Engineer: The target is Immunity protein 50, with this sequence: MNYWNEIHGSKLFNMVFSRNVPIGEIKLFTLNIDNNLSTLTLAFDIREIPDTPPKKWESIEYNACRIGITCSEVTNLTTSNLPTRETLQLSIKNFESGHSVCIASETSEIKFITSSLMIKRI

The starting design is an 83-residue minibinder: HNYTKIKPKLKFSNPESFEILKSAIGDRVALVDDSVSFEGILYAVDKDDNGAVDGVALLTDEGILLLFVENFDSDEVDLYVEN

Predicted structure:
């Protein structure tokens, strides 16, 4: 999975960004784990501007888009040195029955497997 | 900012609510229920297969905010549009 535009629930995202926006660099704000429901929720920013900024925005710097992702049926969650303020690289790899998610920097790593993920605001 | 409150409240399930929001694209708006308030320039409005409002994109001072109807505590909101 290479682009945010491909994720389930991306319809609204695609109305803002008609171009393919590659999955990669993020600033993570929230990692929420619901162990009873086996769900994991992430909130983070990506550095992007909309396709057609209104002229009213010329005095305002819009270089971030806040994204929420809800992951269902999460397994194999591991973490190493939970990140606080650093930039992370996010990768999502598809396989037959789900997705492998890795969020990492030089010092931090969050990894898990999920059956499905979708864009939501948290 | 000077706002005009649009009456009546926008029920998300009502297709007319989508049309009212669509007409406000490009304006600074506030979407308010009893618990939450979101403000920004309305960039996009999405609807589901039934014509119900599914979400909006707001351009805020902190960046692009994607709001889904699940982000509100109510099935309806007050819409304020900047004069």
């Amino acid at each position: 999975m290479n682009y945010w535009n491909e994720i389930h629930g991306s319809k609204l995202f695609n109305m803002v960004f008609s171009r393919n926006v590659p999955i990669g660099e993020i600033k993570l704000f929230t990692l929420n784990i619901d162990n009873n429901l086996s769900t994991l929720t992430l909130a983070f920013d990506i550095r992007e501007i909309p396709d057609t900024p209104p002229k009213k925005w010329e005095s305002i710097e819009y270089n971030a888009c806040r994204i929420g992702i809800t992951c269902s049926e999460v397994t194999n969650l591991t973490t190493s040195n939970l990140p606080t303020r650093e930039t992370l690289q996010l990768s999502i790899k598809n396989f037959e029955s789900g997705h492998s998610v890795c969020i990492a920097s030089e010092t931090s790593e969050i990894k898990f497997i999920t059956s499905s993920l979708m864009i939501k605001r948290i | 900012h000077n706002y005009t409150k649009i009456k009546p409240k926008l029920k998300f399930s009502n297709p007319e609510s989508f049309e009212i929001l669509k007409s406000a694209i490009g304006d600074r708006v506030a979407l308010v229920d009893d618990s939450v308030s979101f403000e920004g320039i309305l960039y996009a409005v999405d609807k589901d297969d039934n014509g119900a409002v599914d979400g909006v994109a707001l351009l805020t001072d902190e960046g692009i905010l994607l709001l889904f109807v699940e982000n509100f505590d109510s099935d309806e909101v007050d819409l304020y549009v900047e004069n």

How does it sit?

Analyst: All structures and binding outcomes here are computed, not measured. Binder I64 pairs its backbone with target A64 and R66, while L66 and F68, on the same strand, cover target L12. On another strand, I41 and Y43 meet target W57, A44 touches target M15, and D46 forms a salt bridge with target K11.

Engineer: What happens with T60Y, L67N and F68W together?

Analyst: The mutant scores far below the parent sequence, with no reliable pose. Binder F68 lay against target L12, I119, K120 and R121, while T60 and L67 made little contact. Tryptophan may be too bulky there, but no substitution is isolated.

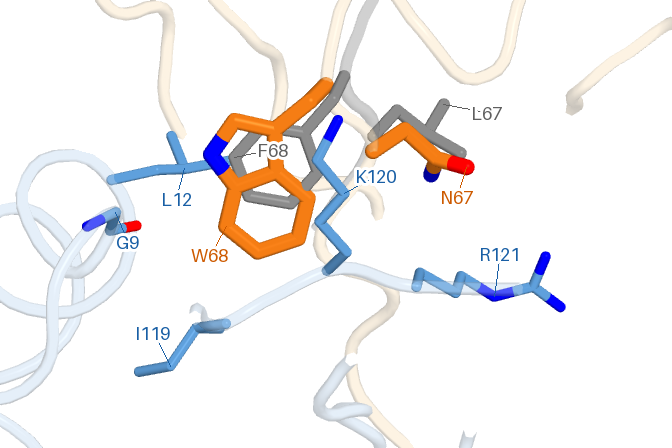
F68W and L67N near target L12, I119 and R121, with old side chains gray, new ones orange and target residues blue. The close-ups each come from a single predicted structure, whose polar contacts are dashed; the text counts only contacts that most of the models share.

Engineer: And E70W?

Analyst: It is predicted to be deleterious. The glutamate only grazed target K120, and tryptophan finds no lasting partner. The binder shifts, separating its A44 from target M15 and its I64 from target V16.

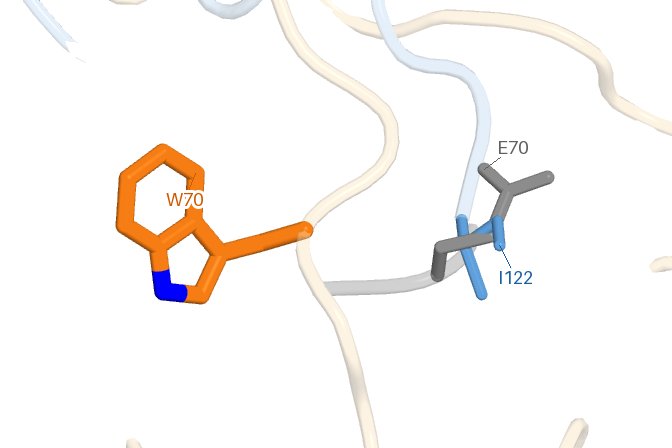
E70W near target I122, with the old binder overlaid on the new pose.

Engineer: What about L66W?

Analyst: It scores far below the parent sequence, and its placement is uncertain. Leucine nestled among target L12, F13 and C65, a hydrophobic site probably too tight for an indole ring.

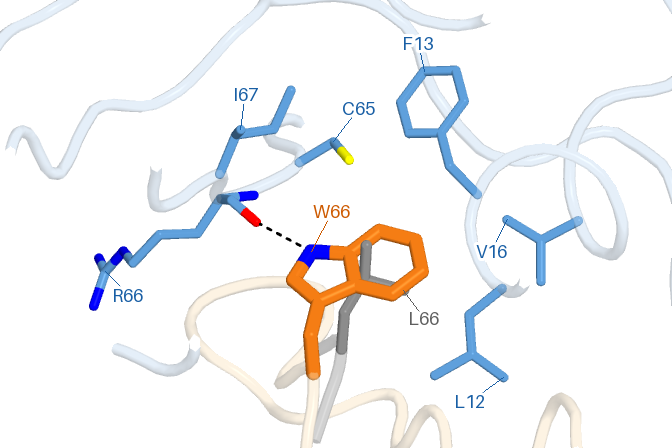
L66W among target L12, F13 and C65.

Engineer: Does D61E change anything?

Analyst: It is predicted to be neutral, so the parent sequence stays. The loop aspartate only brushed target I60 and Y62, and glutamate makes no persistent contact.

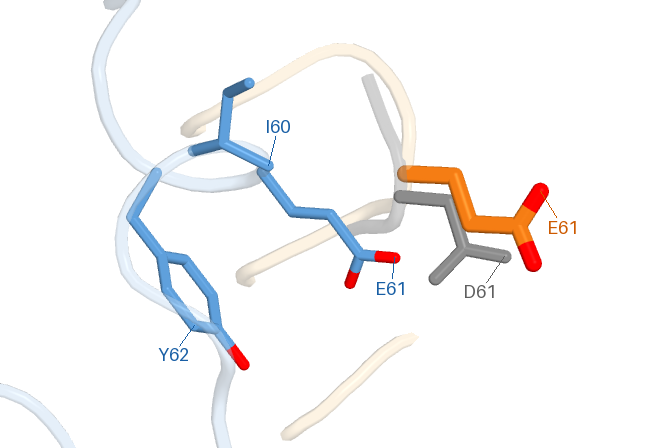
D61E near target I60 and Y62.

Engineer: How do L66R, L67P and N71I fare?

Analyst: They are predicted to be strongly deleterious. R66 on the binder trades leucine's hydrophobic contacts for a hydrogen bond to the backbone of target I122. P67 meets target C65, I71 loses asparagine's hydrogen bond to target R121, and the pose moves. Charge at a hydrophobic site and proline in a strand are both plausible causes.

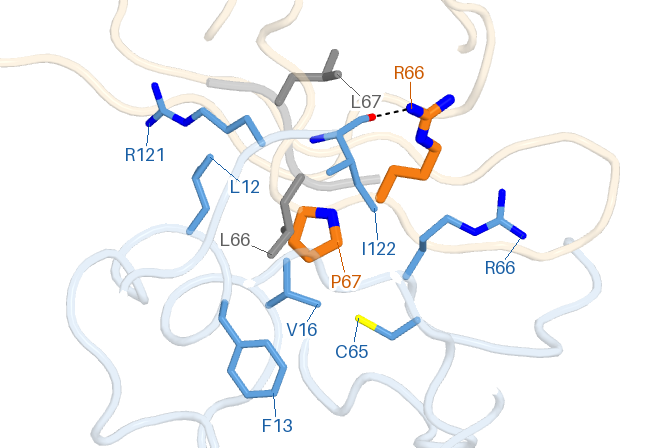
L66R and L67P near target L12, C65 and I122.

Engineer: And N71Q alone?

Analyst: This mutant scores above the parent sequence and replaces it. Glutamine still rests against target R121 but lacks asparagine's hydrogen bond to that residue's backbone. The contacts do not explain the gain.

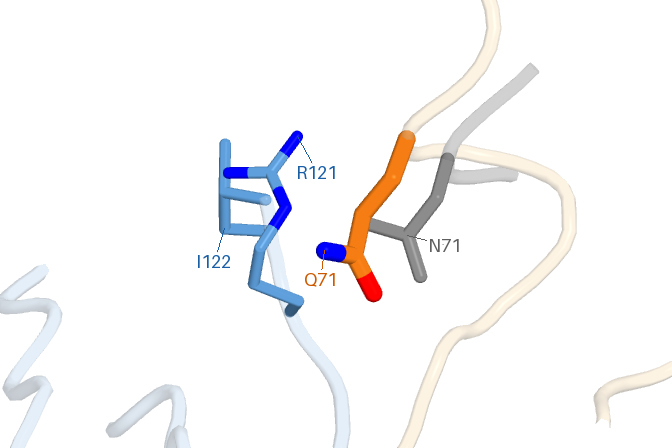
N71Q beside target R121 and I122.

Engineer: What does A44R do?

Analyst: It is predicted to be highly deleterious, leaving no dependable pose. Alanine sat against M15 on the target helix, where there is probably little room for a long, charged side chain.

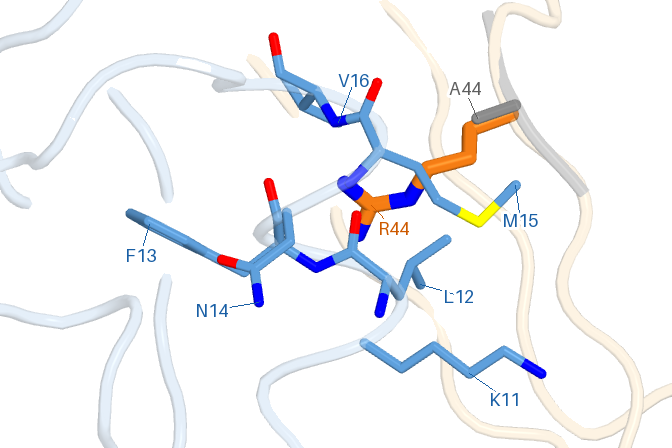
A44R near target M15, with the mutant overlaid on the earlier pose.

Engineer: What about G26V, K47V and Q71M?

Analyst: The mutant scores far below the parent sequence and cannot be placed with confidence. Binder G26 and K47 made backbone hydrogen bonds to target K56 and K11 respectively, and Q71 touched target R121. Valine may not tolerate glycine's backbone geometry, though any of the three could be responsible.

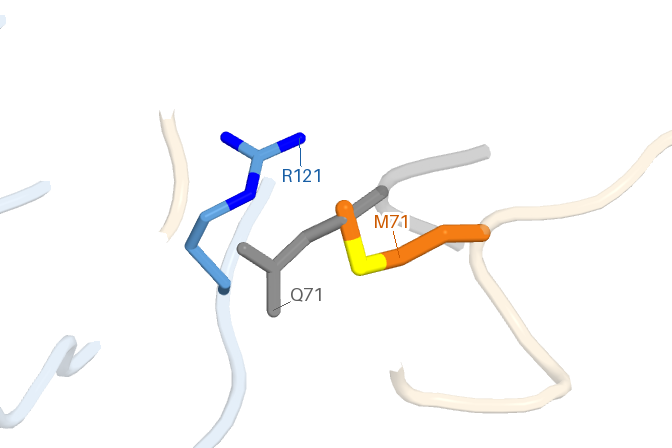
Q71M near target R121, with the mutant overlaid on the earlier pose.

Engineer: How does I64L compare?

Analyst: It scores below the parent sequence. Leucine keeps the backbone pairing and the contacts with target V16, F17, P50 and C65, but loses target I49. Binder T60 also loses its backbone hydrogen bond to target W57. Isoleucine's beta branch may better suit this strand and pocket.

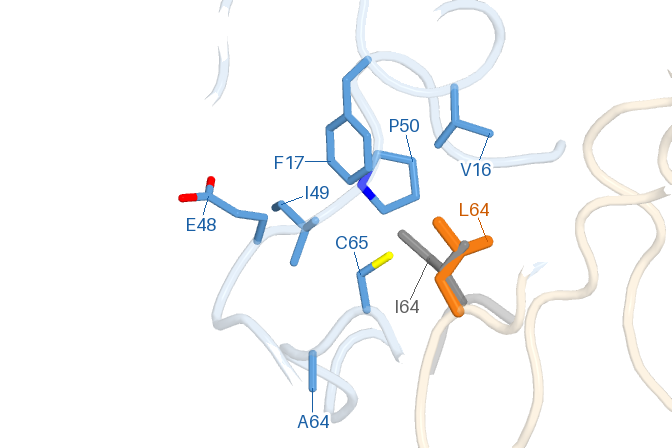
I64L among target V16, F17, I49 and P50.

Engineer: And L59A, L66M and D73E?

Analyst: Together they are predicted to be strongly deleterious. A59 keeps target P54 but no longer reaches target W57, which binder I41 also loses. M66 swaps target C65 for I67, and position 73 stays clear of the interface. Uncovering the tryptophan may contribute.

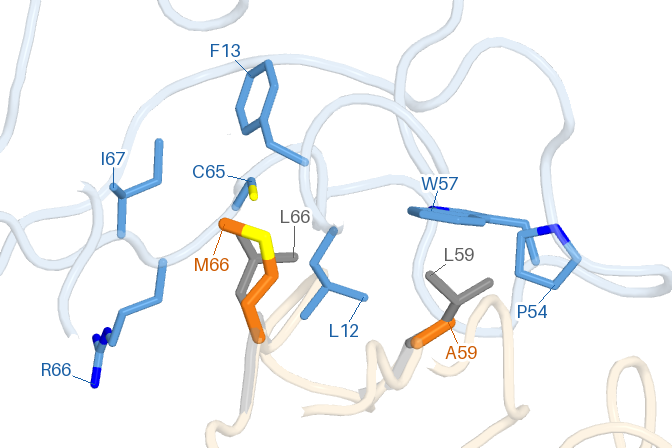
L66M and L59A near target L12, F13, P54 and W57.

Engineer: What comes of V56I, T60D and Q71D?

Analyst: The combination scores far below the parent sequence. D60 gains a salt bridge with target R66 but gives up threonine's backbone hydrogen bond to target W57. Position 56 still skims target L12, and 71 still touches target R121. Binder I64 loses target F17, and the new charge pair apparently cannot compensate.

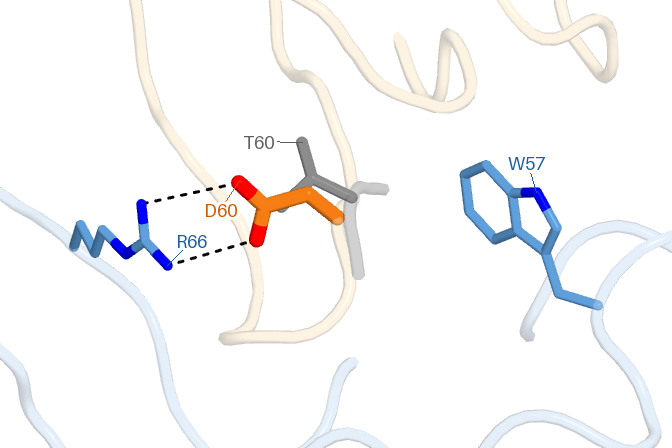
T60D near target W57 and R66.

Engineer: What about D61I?

Analyst: The prediction is neutral, and the parent sequence is kept. Neither side chain holds on to the target. The backbone hydrogen bond from binder G26 to target K56 disappears, suggesting it is dispensable.

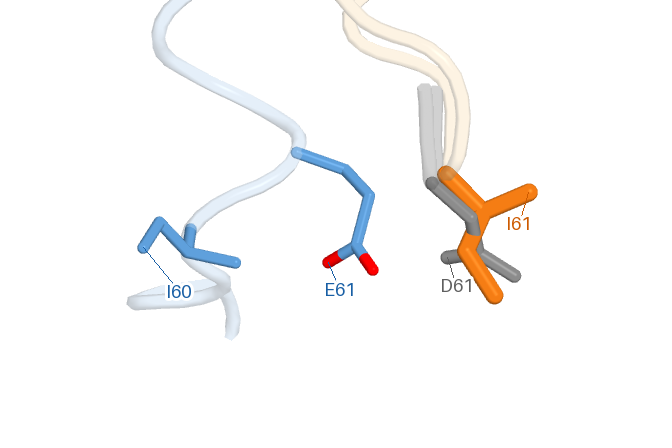
D61I near target I60 and E61.

Engineer: And D46M, V56A and Q71E?

Analyst: This set is predicted to be beneficial and becomes the parent sequence. M46 gives up the salt bridge with target K11 but touches target L12 as well as K11 and M15, plausibly extending the hydrophobic cover. A56 still skims target L12, E71 moves from target R121 to I122, and binder D54 gains a backbone hydrogen bond to target R121. The credit cannot be divided.

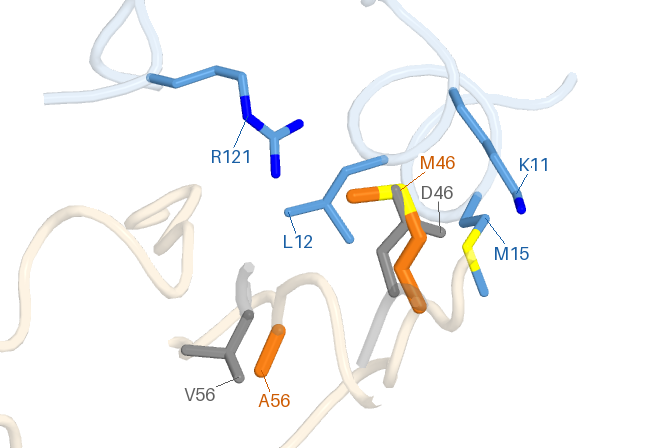
D46M and V56A near target K11, L12 and M15.

Engineer: How about M46D, T60D and F68Y?

Analyst: The mutant falls far below the parent sequence in score. D46 restores the salt bridge with target K11 but loses target L12, and D60 has no stable partner. Y68 keeps target R121 but leaves L12 and I119, perhaps because its hydroxyl suits that nonpolar patch poorly. The pose shifts too.

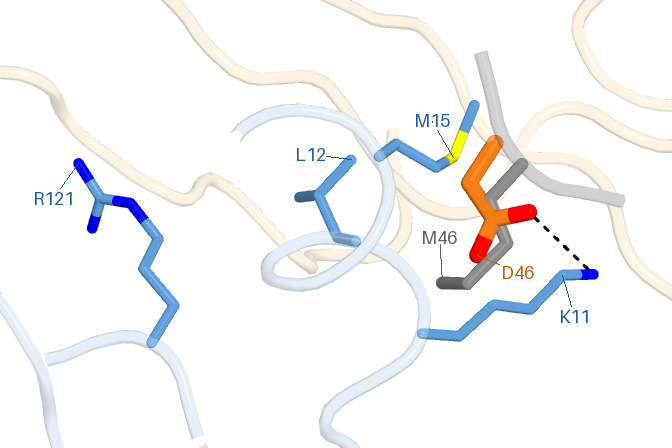
M46D near target K11, L12 and M15.

Engineer: What happens with A56R, E70D and E71M?

Analyst: They are predicted to be markedly deleterious. Binder R56 still only grazes target L12, the shorter D70 loses glutamate's salt bridge with target R121, and M71 lets go of target I122. The binder moves, perhaps because that loop is less well anchored.

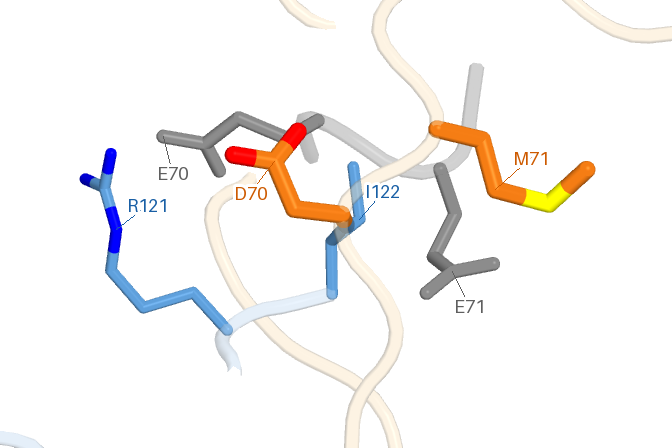
E70D and E71M near target R121 and I122.

Engineer: And I41L, L59I and E70D?

Analyst: This mutant scores far below the parent sequence. L41 exchanges target K56 for W57, and I59 exchanges target P50 for Y62. Binder D70 and D54 both lack the parent's salt bridges with target R121. Aspartate may be too short at 70, but it never appears alone.

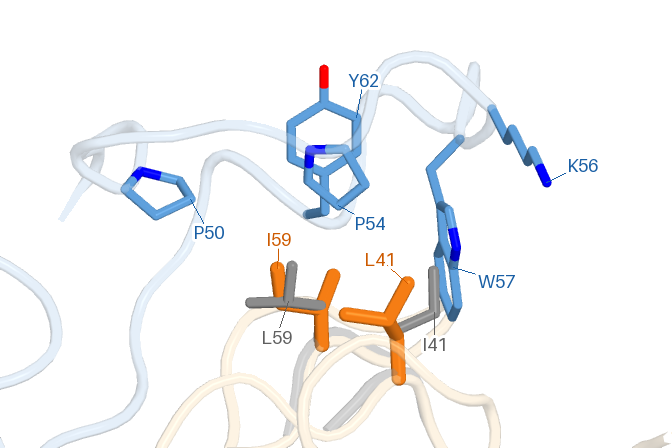
L59I and I41L near target P50, P54, K56 and W57.

Engineer: Which design comes out best overall?

Analyst: The one carrying D46M, V56A and N71E relative to the start. It scores far above the starting design, with a confidently predicted interface: HNYTKIKPKLKFSNPESFEILKSAIGDRVALVDDSVSFEGILYAVMKDDNGAVDGAALLTDEGILLLFVEEFDSDEVDLYVEN

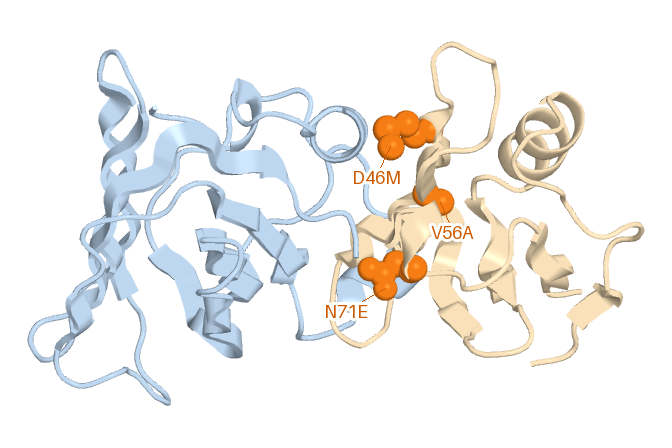
The final complex, with the target pale blue, the binder pale orange and side chains differing from the start as orange spheres.

Engineer: So what does this target want from a binder?

Analyst: The predictions favor a paired strand with closely fitting hydrophobic side chains: isoleucine at 64 against target V16, F17 and P50, and leucine at 66 against target L12, F13 and C65. A small residue at 44 suits target M15. With less direct evidence, they favor F68 and M46 over target L12, and I41, Y43, L59 and T60 along the target's P50 to W57 stretch. Binder D54 and E70 supply negative charge to target R121, with a long polar residue nearby at 71. Position 61 appears tolerant.

They disfavor tryptophan at 66 or 70, arginine at 44 and even leucine at 64. Aspartate at 60 or 70 appears only in combinations that score poorly, and a new salt bridge does not seem to make up for lost hydrophobic contact.